Side-chain changes in a minibinder against a four helix bundle protein

The starting design was an 83-residue minibinder that laid two helices, joined by an acidic loop, against a largely helical face of its target, a four helix bundle protein from the PVC group. All structures and rankings here are computed predictions of the interface, not laboratory measurements.

Target sequence: MYRYTLEAIKFIDELPKEKTSETIGNQLLRSATSIGANMVEANAASSRRDYTNFFNYALKSANETKFWLGLLRDSGKADKNRANKLLKETTEIANILASSILTLKGKR

Starting binder sequence: DLIDEEDREFALLLIQILVRIKRIILDDDDDDDDDDDDDDDDDASDAARRVRALRRIKRPIKRYIRRQGSPDSEEFLRILDAL

Backbone model:
């Protein structure tokens, strides 16, 4: 997560100096940093319920990050190749989180 | 290299996630004990379900570790296959 977050910060810092790009970039920064923070909090959790809740928060942040990255790519404000690289890694993280949540919530 | 160490730390976090979830789902099935252990069909169905659930988590973790290509990736993949 640390390397992913640093790449996201660099991507945000290279956005155009426009109000819309800065506004979306701030949302991307918040959501992208929240992914790793919630995964770390989950690792420290002592109950199955808290563990699952932190994974839910991390997954929501990952999905939000995908939305902001897609918006920056599709609006032409960011380089498509760099946005797609971050999108791919974000999607891989989201898949891990979603699979974990499904297992933790198990149908029994 | 600092970047390689951060990639290693995240790979370890992903492995810890798998280990922790495996422990959680095994503890839920074992702690209720008891005398419902008569049916091998139920045990086989539970075992198959647990294998599928763990594979569902393990597969994207392995894909992520393979893509990162850290110096320790082969060892991490072996650890994941043993889990």
């Amino acid at each position: 997560m640390y390397r992913y977050t640093l790449e996201a910060i660099k991507f945000i810092d290279e956005l155009p100096k426009e109000k819309t790009s800065e506004t979306i970039g701030n949302q991307l920064l918040r959501s992208a940093t929240s992914i790793g923070a919630n995964m770390v909090e989950a690792n420290a959790a002592s109950s199955r319920r808290d563990y699952t809740n932190f994974f839910n928060y991390a997954l929501k942040s990952a999905n939000e990050t995908k939305f902001w990255l897609g918006l920056l790519r599709d609006s032409g404000k960011a380089d498509k190749n760099r946005a797609n690289k971050l999108l791919k890694e974000t999607t891989e993280i989201a898949n891990i989180l979603a699979s974990s949540i499904l297992t933790l919530k198990g149908k029994r | 290299d600092l970047i390689d160490e951060e990639d290693r730390e995240f790979a370890l976090l992903l492995i810890q996630i798998l280990v922790r979830i495996k422990r959680i789902i095994l503890d839920d099935d074992d702690d209720d004990d008891d005398d419902d252990d008569d049916d091998d069909d139920d045990d086989a169905s539970d075992a198959a379900r647990r294998v599928r659930a763990l594979r569902r988590i393990k597969r994207p973790i392995k894909r992520y570790i393979r893509r990162q290509g850290s110096p320790d990736s082969e060892e991490f993949l072996r650890i994941l296959d043993a889990l």

Binder helix 1 stretched from a salt bridge between Asp7 and target Arg3 to another between Asp28 and target Arg48. In between, its Phe10 rested on target Met1 and Met39, and its Ile17, Ile21 and Ile24 covered a patch including target Tyr51, Phe55 and Leu104. Binder helix 2 followed the target helix from Lys88 to Thr103, and both binder helices met at target Ile96. Each variant was made from and compared with the incumbent, the best design so far, and its changes were kept only if it ranked higher.

I3D/I61L ranked far lower than the starting design. Binder Ile3 had touched target Arg3, and binder Ile61 had lain against target Ile96. The variant could not be placed reliably, so neither the added charge nor the altered branching could be singled out.

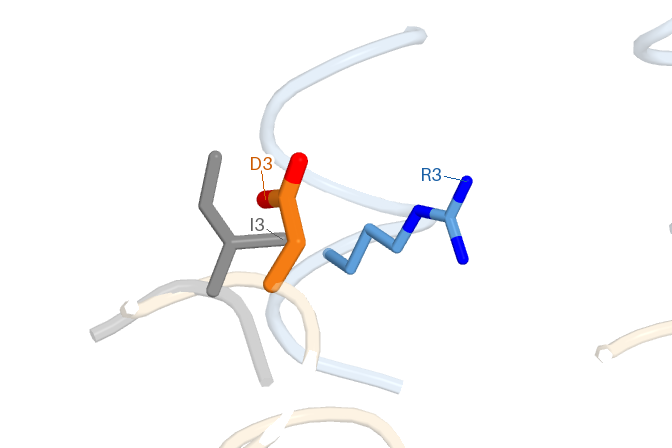
I3D beside target Arg3, with the old side chain in gray, the new one in orange and the target in blue. In every panel, a dashed line is a polar contact in that particular model; a bond that most other predictions lack is treated as absent in the text.

L13Q/Y64F ranked lower and gave no dependable binding geometry. Binder Leu13 had contacted target Asn43, while binder Tyr64 had hydrogen-bonded to target Glu89. Phenylalanine lacks the hydroxyl for that bond, a plausible cost that could not be separated from the change at position 13.

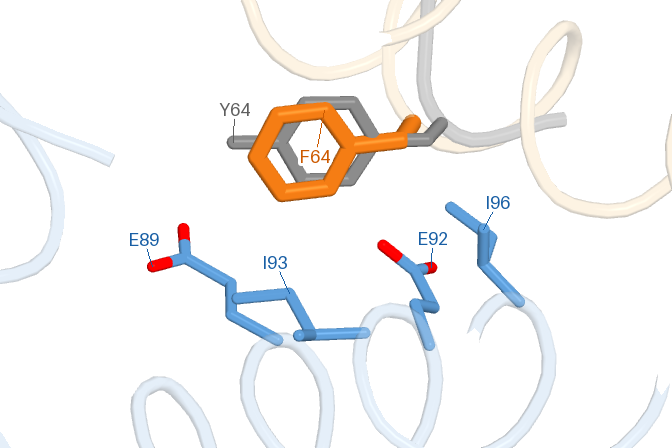
Y64F with target Glu89, Glu92, Ile93 and Ile96.

L14N/R20K ranked far lower. Binder Leu14 had helped cover target Ile96, and binder Arg20 had leaned on target Tyr51 while hydrogen-bonding to the target backbone at Asn43 and Ala45. Asparagine is a poor match for a hydrophobic surface and lysine has less hydrogen-bonding capacity, but the variant's uncertain placement left both explanations tentative.

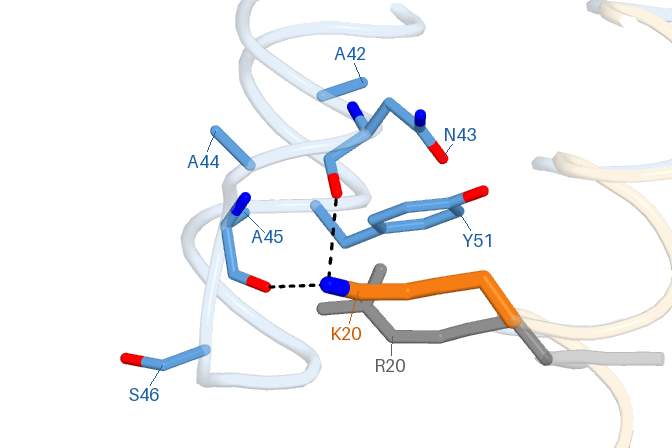
R20K with target residues Ala42 through Ser46 and Tyr51.

I3V/I57N also ranked far lower, with no trustworthy model of the complex. Valine shortened the binder side chain next to target Arg3, and asparagine replaced an isoleucine seated against target Ser99, Ser100 and Thr103. The second change was chemically more drastic, though its effect was not isolated.

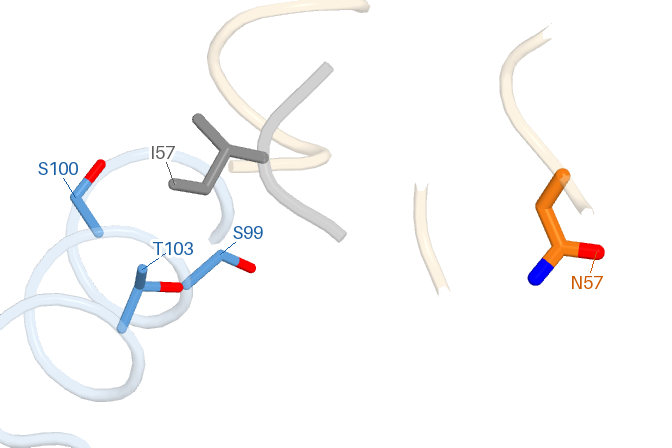
I57N, overlaid on the earlier design's pose, with target Ser99, Ser100 and Thr103.

D46R ranked higher and became the incumbent. Neither residue at this position in binder helix 2 made a persistent contact with the target, so the contacts did not explain the gain. Reversing a charge beside the very acidic loop may have eased repulsion within the binder.

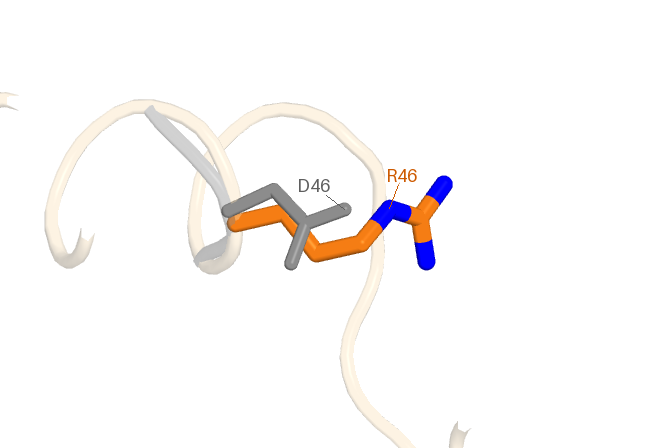
D46R, with no target residue near enough to draw.

L14A/R63H ranked lower than the new incumbent. Binder Ala14 no longer reached target Ile96, although binder His63 sat closer to target Glu92 than the arginine had. Binder Phe10 picked up target Ile93 and Ile96, while the start of helix 1 lost contacts with target Tyr2 and Arg3, suggesting that the interface had adjusted around a gap left by the leucine.

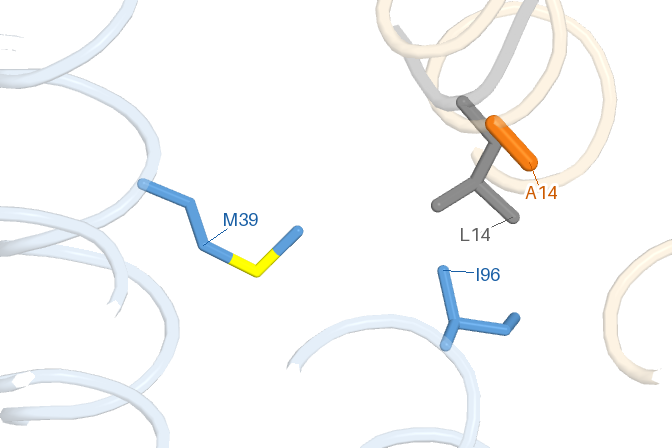
L14A with target Met39 and Ile96.

A53G/P60N ranked far higher, and both changes were carried forward with D46R. Where binder Ala53 had only grazed target Thr103, Gly53 formed a backbone hydrogen bond to it. Binder Asn60 kept the proline's contacts with target Asn95 and Ile96 and added hydrogen bonds to the Asn95 backbone and to Ser99, which lost its bond to binder Arg56. Binder Ile25 also met target Thr103. The new bonds and the removal of a proline from helix 2 may both have helped, but neither change was tested alone.

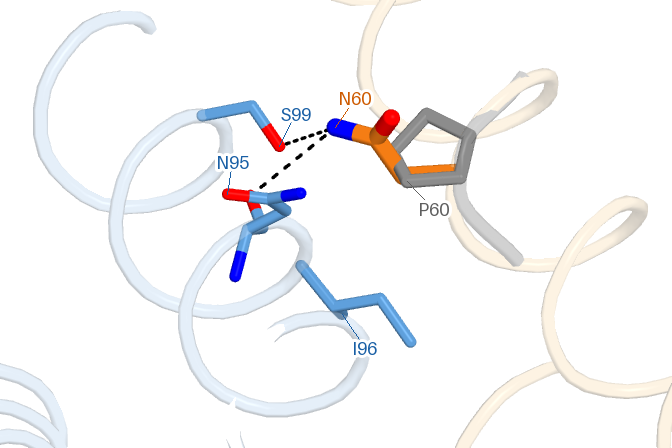
P60N with target Asn95, Ile96 and Ser99.

I24Q/Q68L ranked lower. Binder Gln24 retained target Arg48 but gave up the isoleucine's contacts with Tyr51 and Leu104, and binder Leu68 could not reproduce the glutamine's hydrogen bond to target Arg3. The two sites appeared to prefer their original hydrophobic and polar characters, respectively.

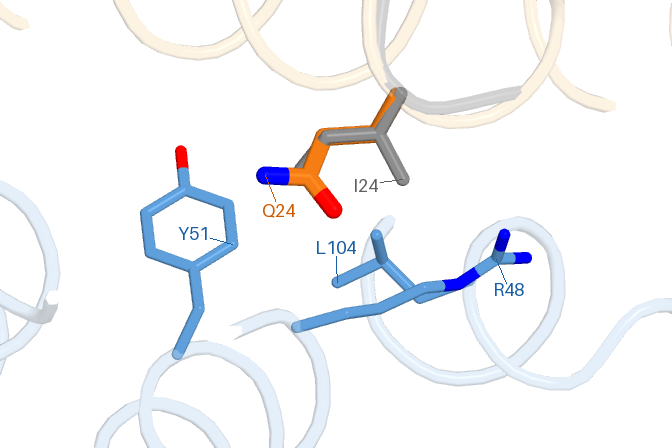
I24Q with target Arg48, Tyr51 and Leu104.

With D7W/R49Y, the design ranked lower. The salt bridge from binder Asp7 to target Arg3 gave way to a glancing tryptophan contact. Binder Tyr49 settled against target Gly106 and hydrogen-bonded to the target backbone at Leu102, which apparently did not compensate for the lost charge pair.

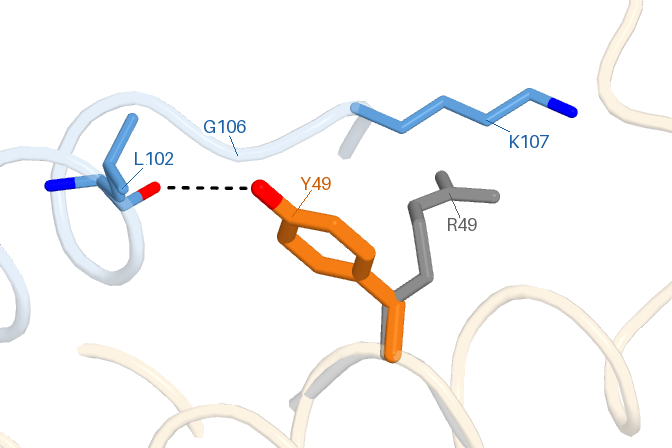
R49Y with target Leu102, Gly106 and Lys107.

I3E ranked level with the incumbent and was not kept. Binder Ile3 had lain against target Arg3 and Leu6, whereas glutamate merely brushed Arg3. Hydrophobic contact at this tip of helix 1 therefore seemed to matter little.

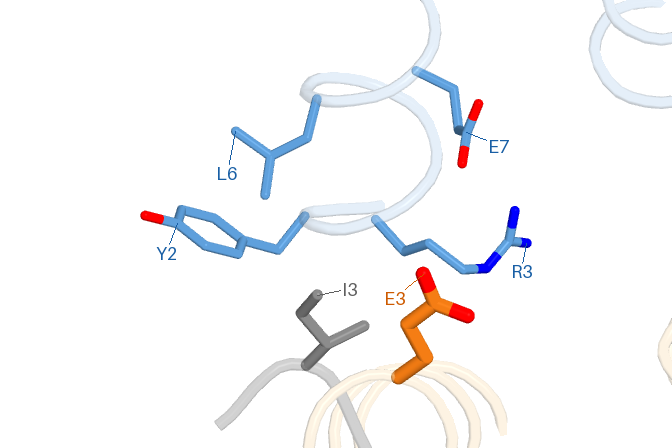
I3E with target Tyr2, Arg3, Leu6 and Glu7.

F10Y/D39T ranked far lower. Binder Tyr10 stayed on target Met1 but lost target Met39, while position 39 of the binder loop had no lasting target contact before or after. The added hydroxyl, poorly suited to a site lined by methionines, was the likelier cause.

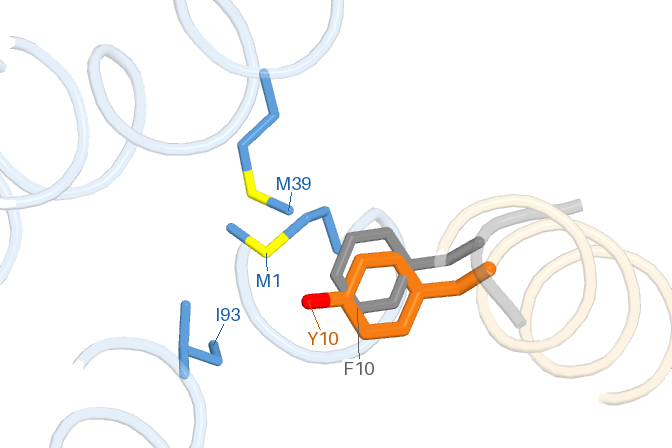
F10Y with target Met1, Met39 and Ile93.

D34F/N60Q ranked lower. Phe34 in the binder loop gained a contact with target Arg48. Binder Gln60 still hydrogen-bonded to target Ser99 but no longer to the Asn95 backbone, and the bond from binder Gly53 to target Thr103 also disappeared. The longer amide may have disturbed the close fit of helix 2.

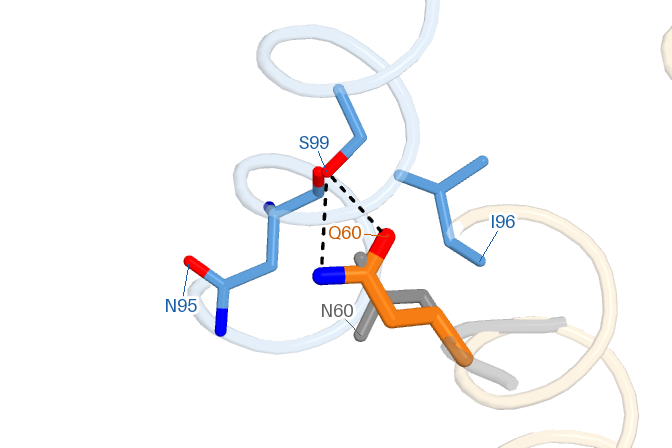
N60Q with target Asn95, Ile96 and Ser99.

The R20Q/I25L variant ranked lower. In the incumbent, binder Arg20 hydrogen-bonded to the target backbone at Ala42, Asn43 and Ala45; glutamine bonded only to Asn43, although it stayed against target Tyr51. Binder Leu25 made looser contact with target Thr103 than isoleucine had. Either loss could have contributed.

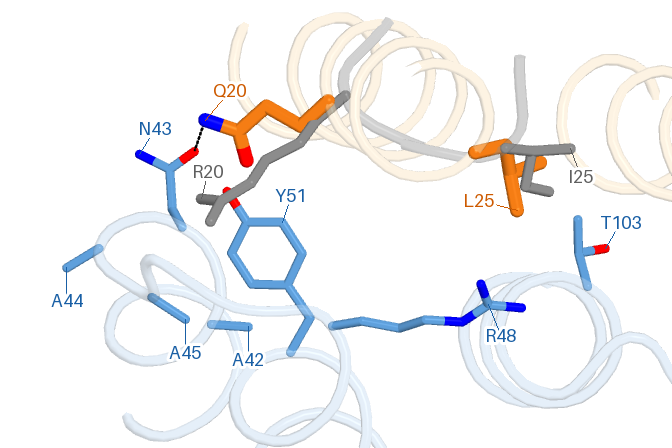
R20Q/I25L with target Ala42 through Ala45, Arg48, Tyr51 and Thr103.

R20H/D39Y likewise ranked lower. Binder His20 preserved the contact with target Tyr51 but none of the backbone hydrogen bonds, and Tyr39 in the binder loop found no stable partner on the target. Histidine was probably too short to reach the carbonyls where the target helix ends.

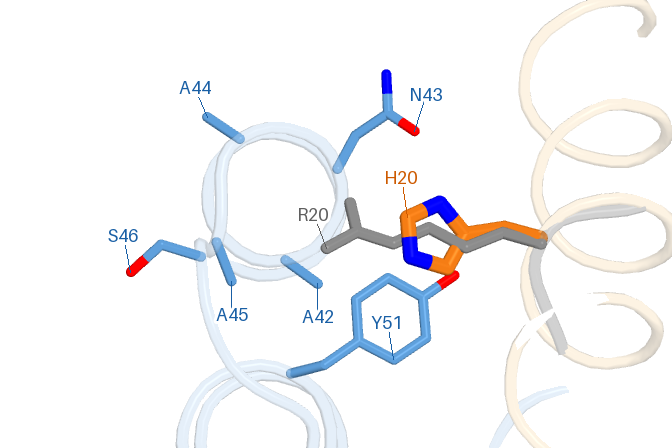
R20H with target Ala42 through Ser46 and Tyr51.

F10M/I61Y ranked far lower, and its position on the target was unresolved. A flexible chain replaced the binder ring that had met target Met1 and Met39, and a bulky ring replaced the isoleucine beside target Ile96. Either could have spoiled the fit, but no reliable new contacts were available to judge by.

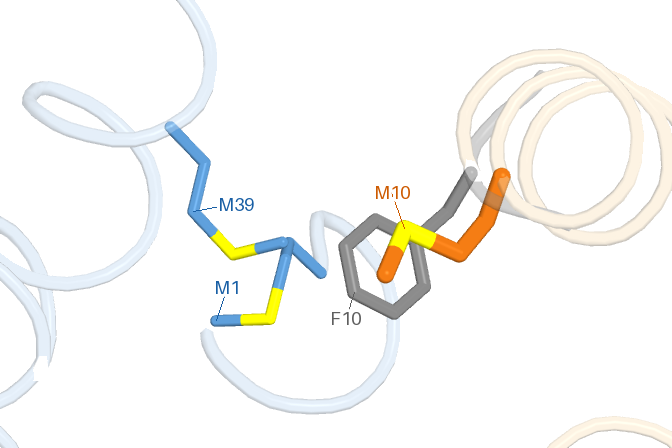
F10M with target Met1 and Met39.

I17L/R67S ranked lower. Binder Leu17 kept target Phe55 and added contacts with Asn43 and Tyr51. Binder Ser67 hydrogen-bonded to target Glu92 in place of the arginine's salt bridge and lost touch with target Lys88. The missing charge pair may have outweighed the wider contacts of the leucine, which were not necessarily beneficial themselves.

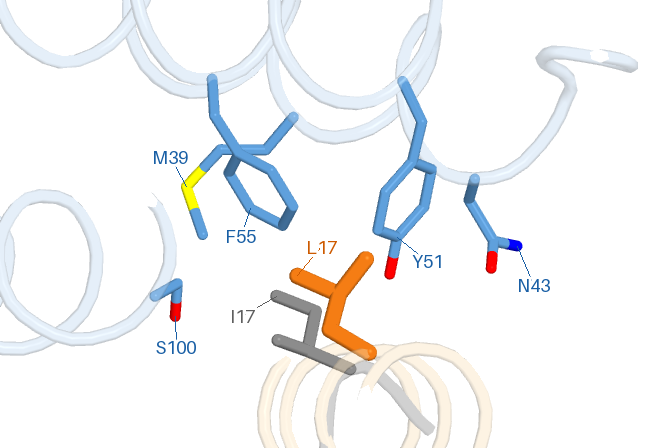
I17L with target Met39, Asn43, Tyr51, Phe55 and Ser100.

F10Y/D37G ranked far lower. Binder Tyr10 now hydrogen-bonded to the backbone of target Tyr2 but again lost target Met39, and position 37 of the binder loop remained without a consistent target contact. The same large drop with two different loop changes strengthened the inference that tyrosine was responsible.

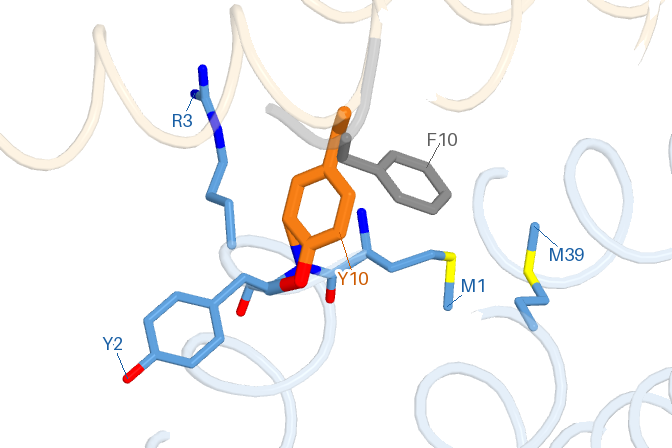
F10Y with target Met1, Tyr2, Arg3 and Met39.

For R20K/Y64K, the ranking was far lower. Binder Lys20 preserved the arginine's contacts apart from the bond to target Ala42. Binder Lys64 lay against target Glu92 and Ile96 but lost the tyrosine's hydrogen bond to Glu89 and its contact with Ile93. The greater disruption was at position 64, although both changes may have counted.

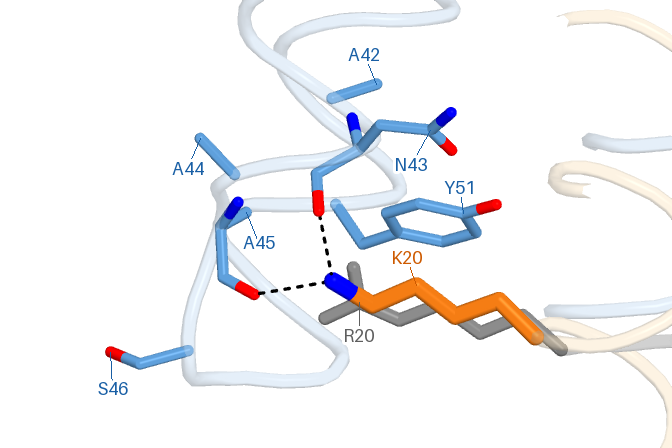
R20K beside target Tyr51 and the segment from Ala42 to Ser46.

Q16E/R63T ranked higher and was adopted. Binder Glu16, like the glutamine before it, only skimmed target Asn43, while binder Thr63 made fuller contact with target Glu92 than arginine had. Binder Asp28 gained contact with target Arg48, and binder Arg67 with target Glu89, although Arg67 also approached the like-charged target Arg3. A closer fit at the interface edges may explain the gain, which could not be assigned to either change.

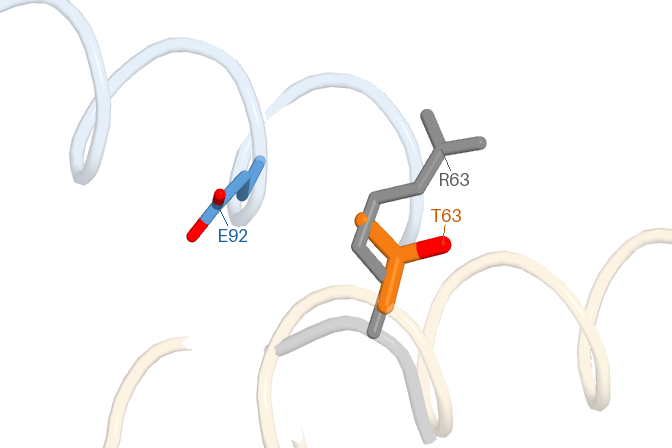
R63T with target Glu92.

This variant, carrying Q16E/D46R/A53G/P60N/R63T, was the best overall. It ranked far higher than the starting design, and its interface was predicted with confidence.

Final binder sequence: DLIDEEDREFALLLIEILVRIKRIILDDDDDDDDDDDDDDDDDASRAARRVRGLRRIKRNIKTYIRRQGSPDSEEFLRILDAL

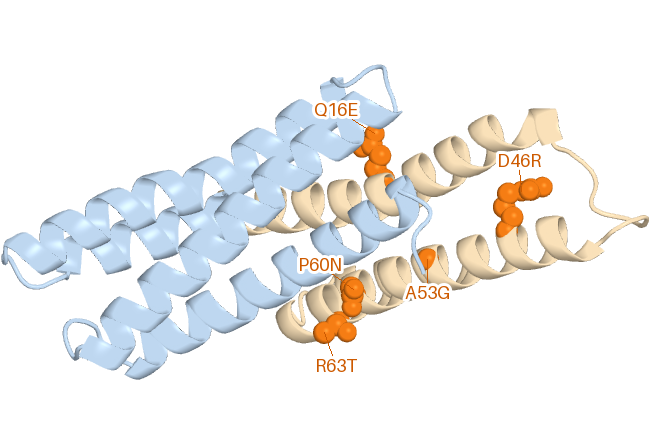
The final complex, with the target in pale blue, the binder in pale orange and the side chains that differ from the start as orange spheres.

The predictions favored a binder with a closely fitted hydrophobic core: Phe10 on target Met1 and Met39, Leu14 and Ile61 on target Ile96, Ile57 along target Ser99 to Thr103, and isoleucines 17, 21 and 24 over target Tyr51, Phe55 and Leu104. Around that core, they favored binder Asp7 paired with target Arg3, binder Arg20 reaching the target backbone at Asn43 and Ala45, and binder Tyr64 and Arg67 facing target Glu89 and Glu92. The largest gain came from combining glycine at binder position 53 with a short amide at 60. Binder Arg46 and the Glu16/Thr63 pair also helped, and position 3 tolerated glutamate.

Because most changes came in pairs, preferences at single positions remain largely inferences. Within that limit, the predictions favored avoiding a hydroxyl on the ring at binder position 10, small or polar replacements in the core, shorter side chains at 20, a longer amide at 60, and the loss of salt bridges or hydrogen bonds at 7, 64 and 67, even when new contacts appeared elsewhere.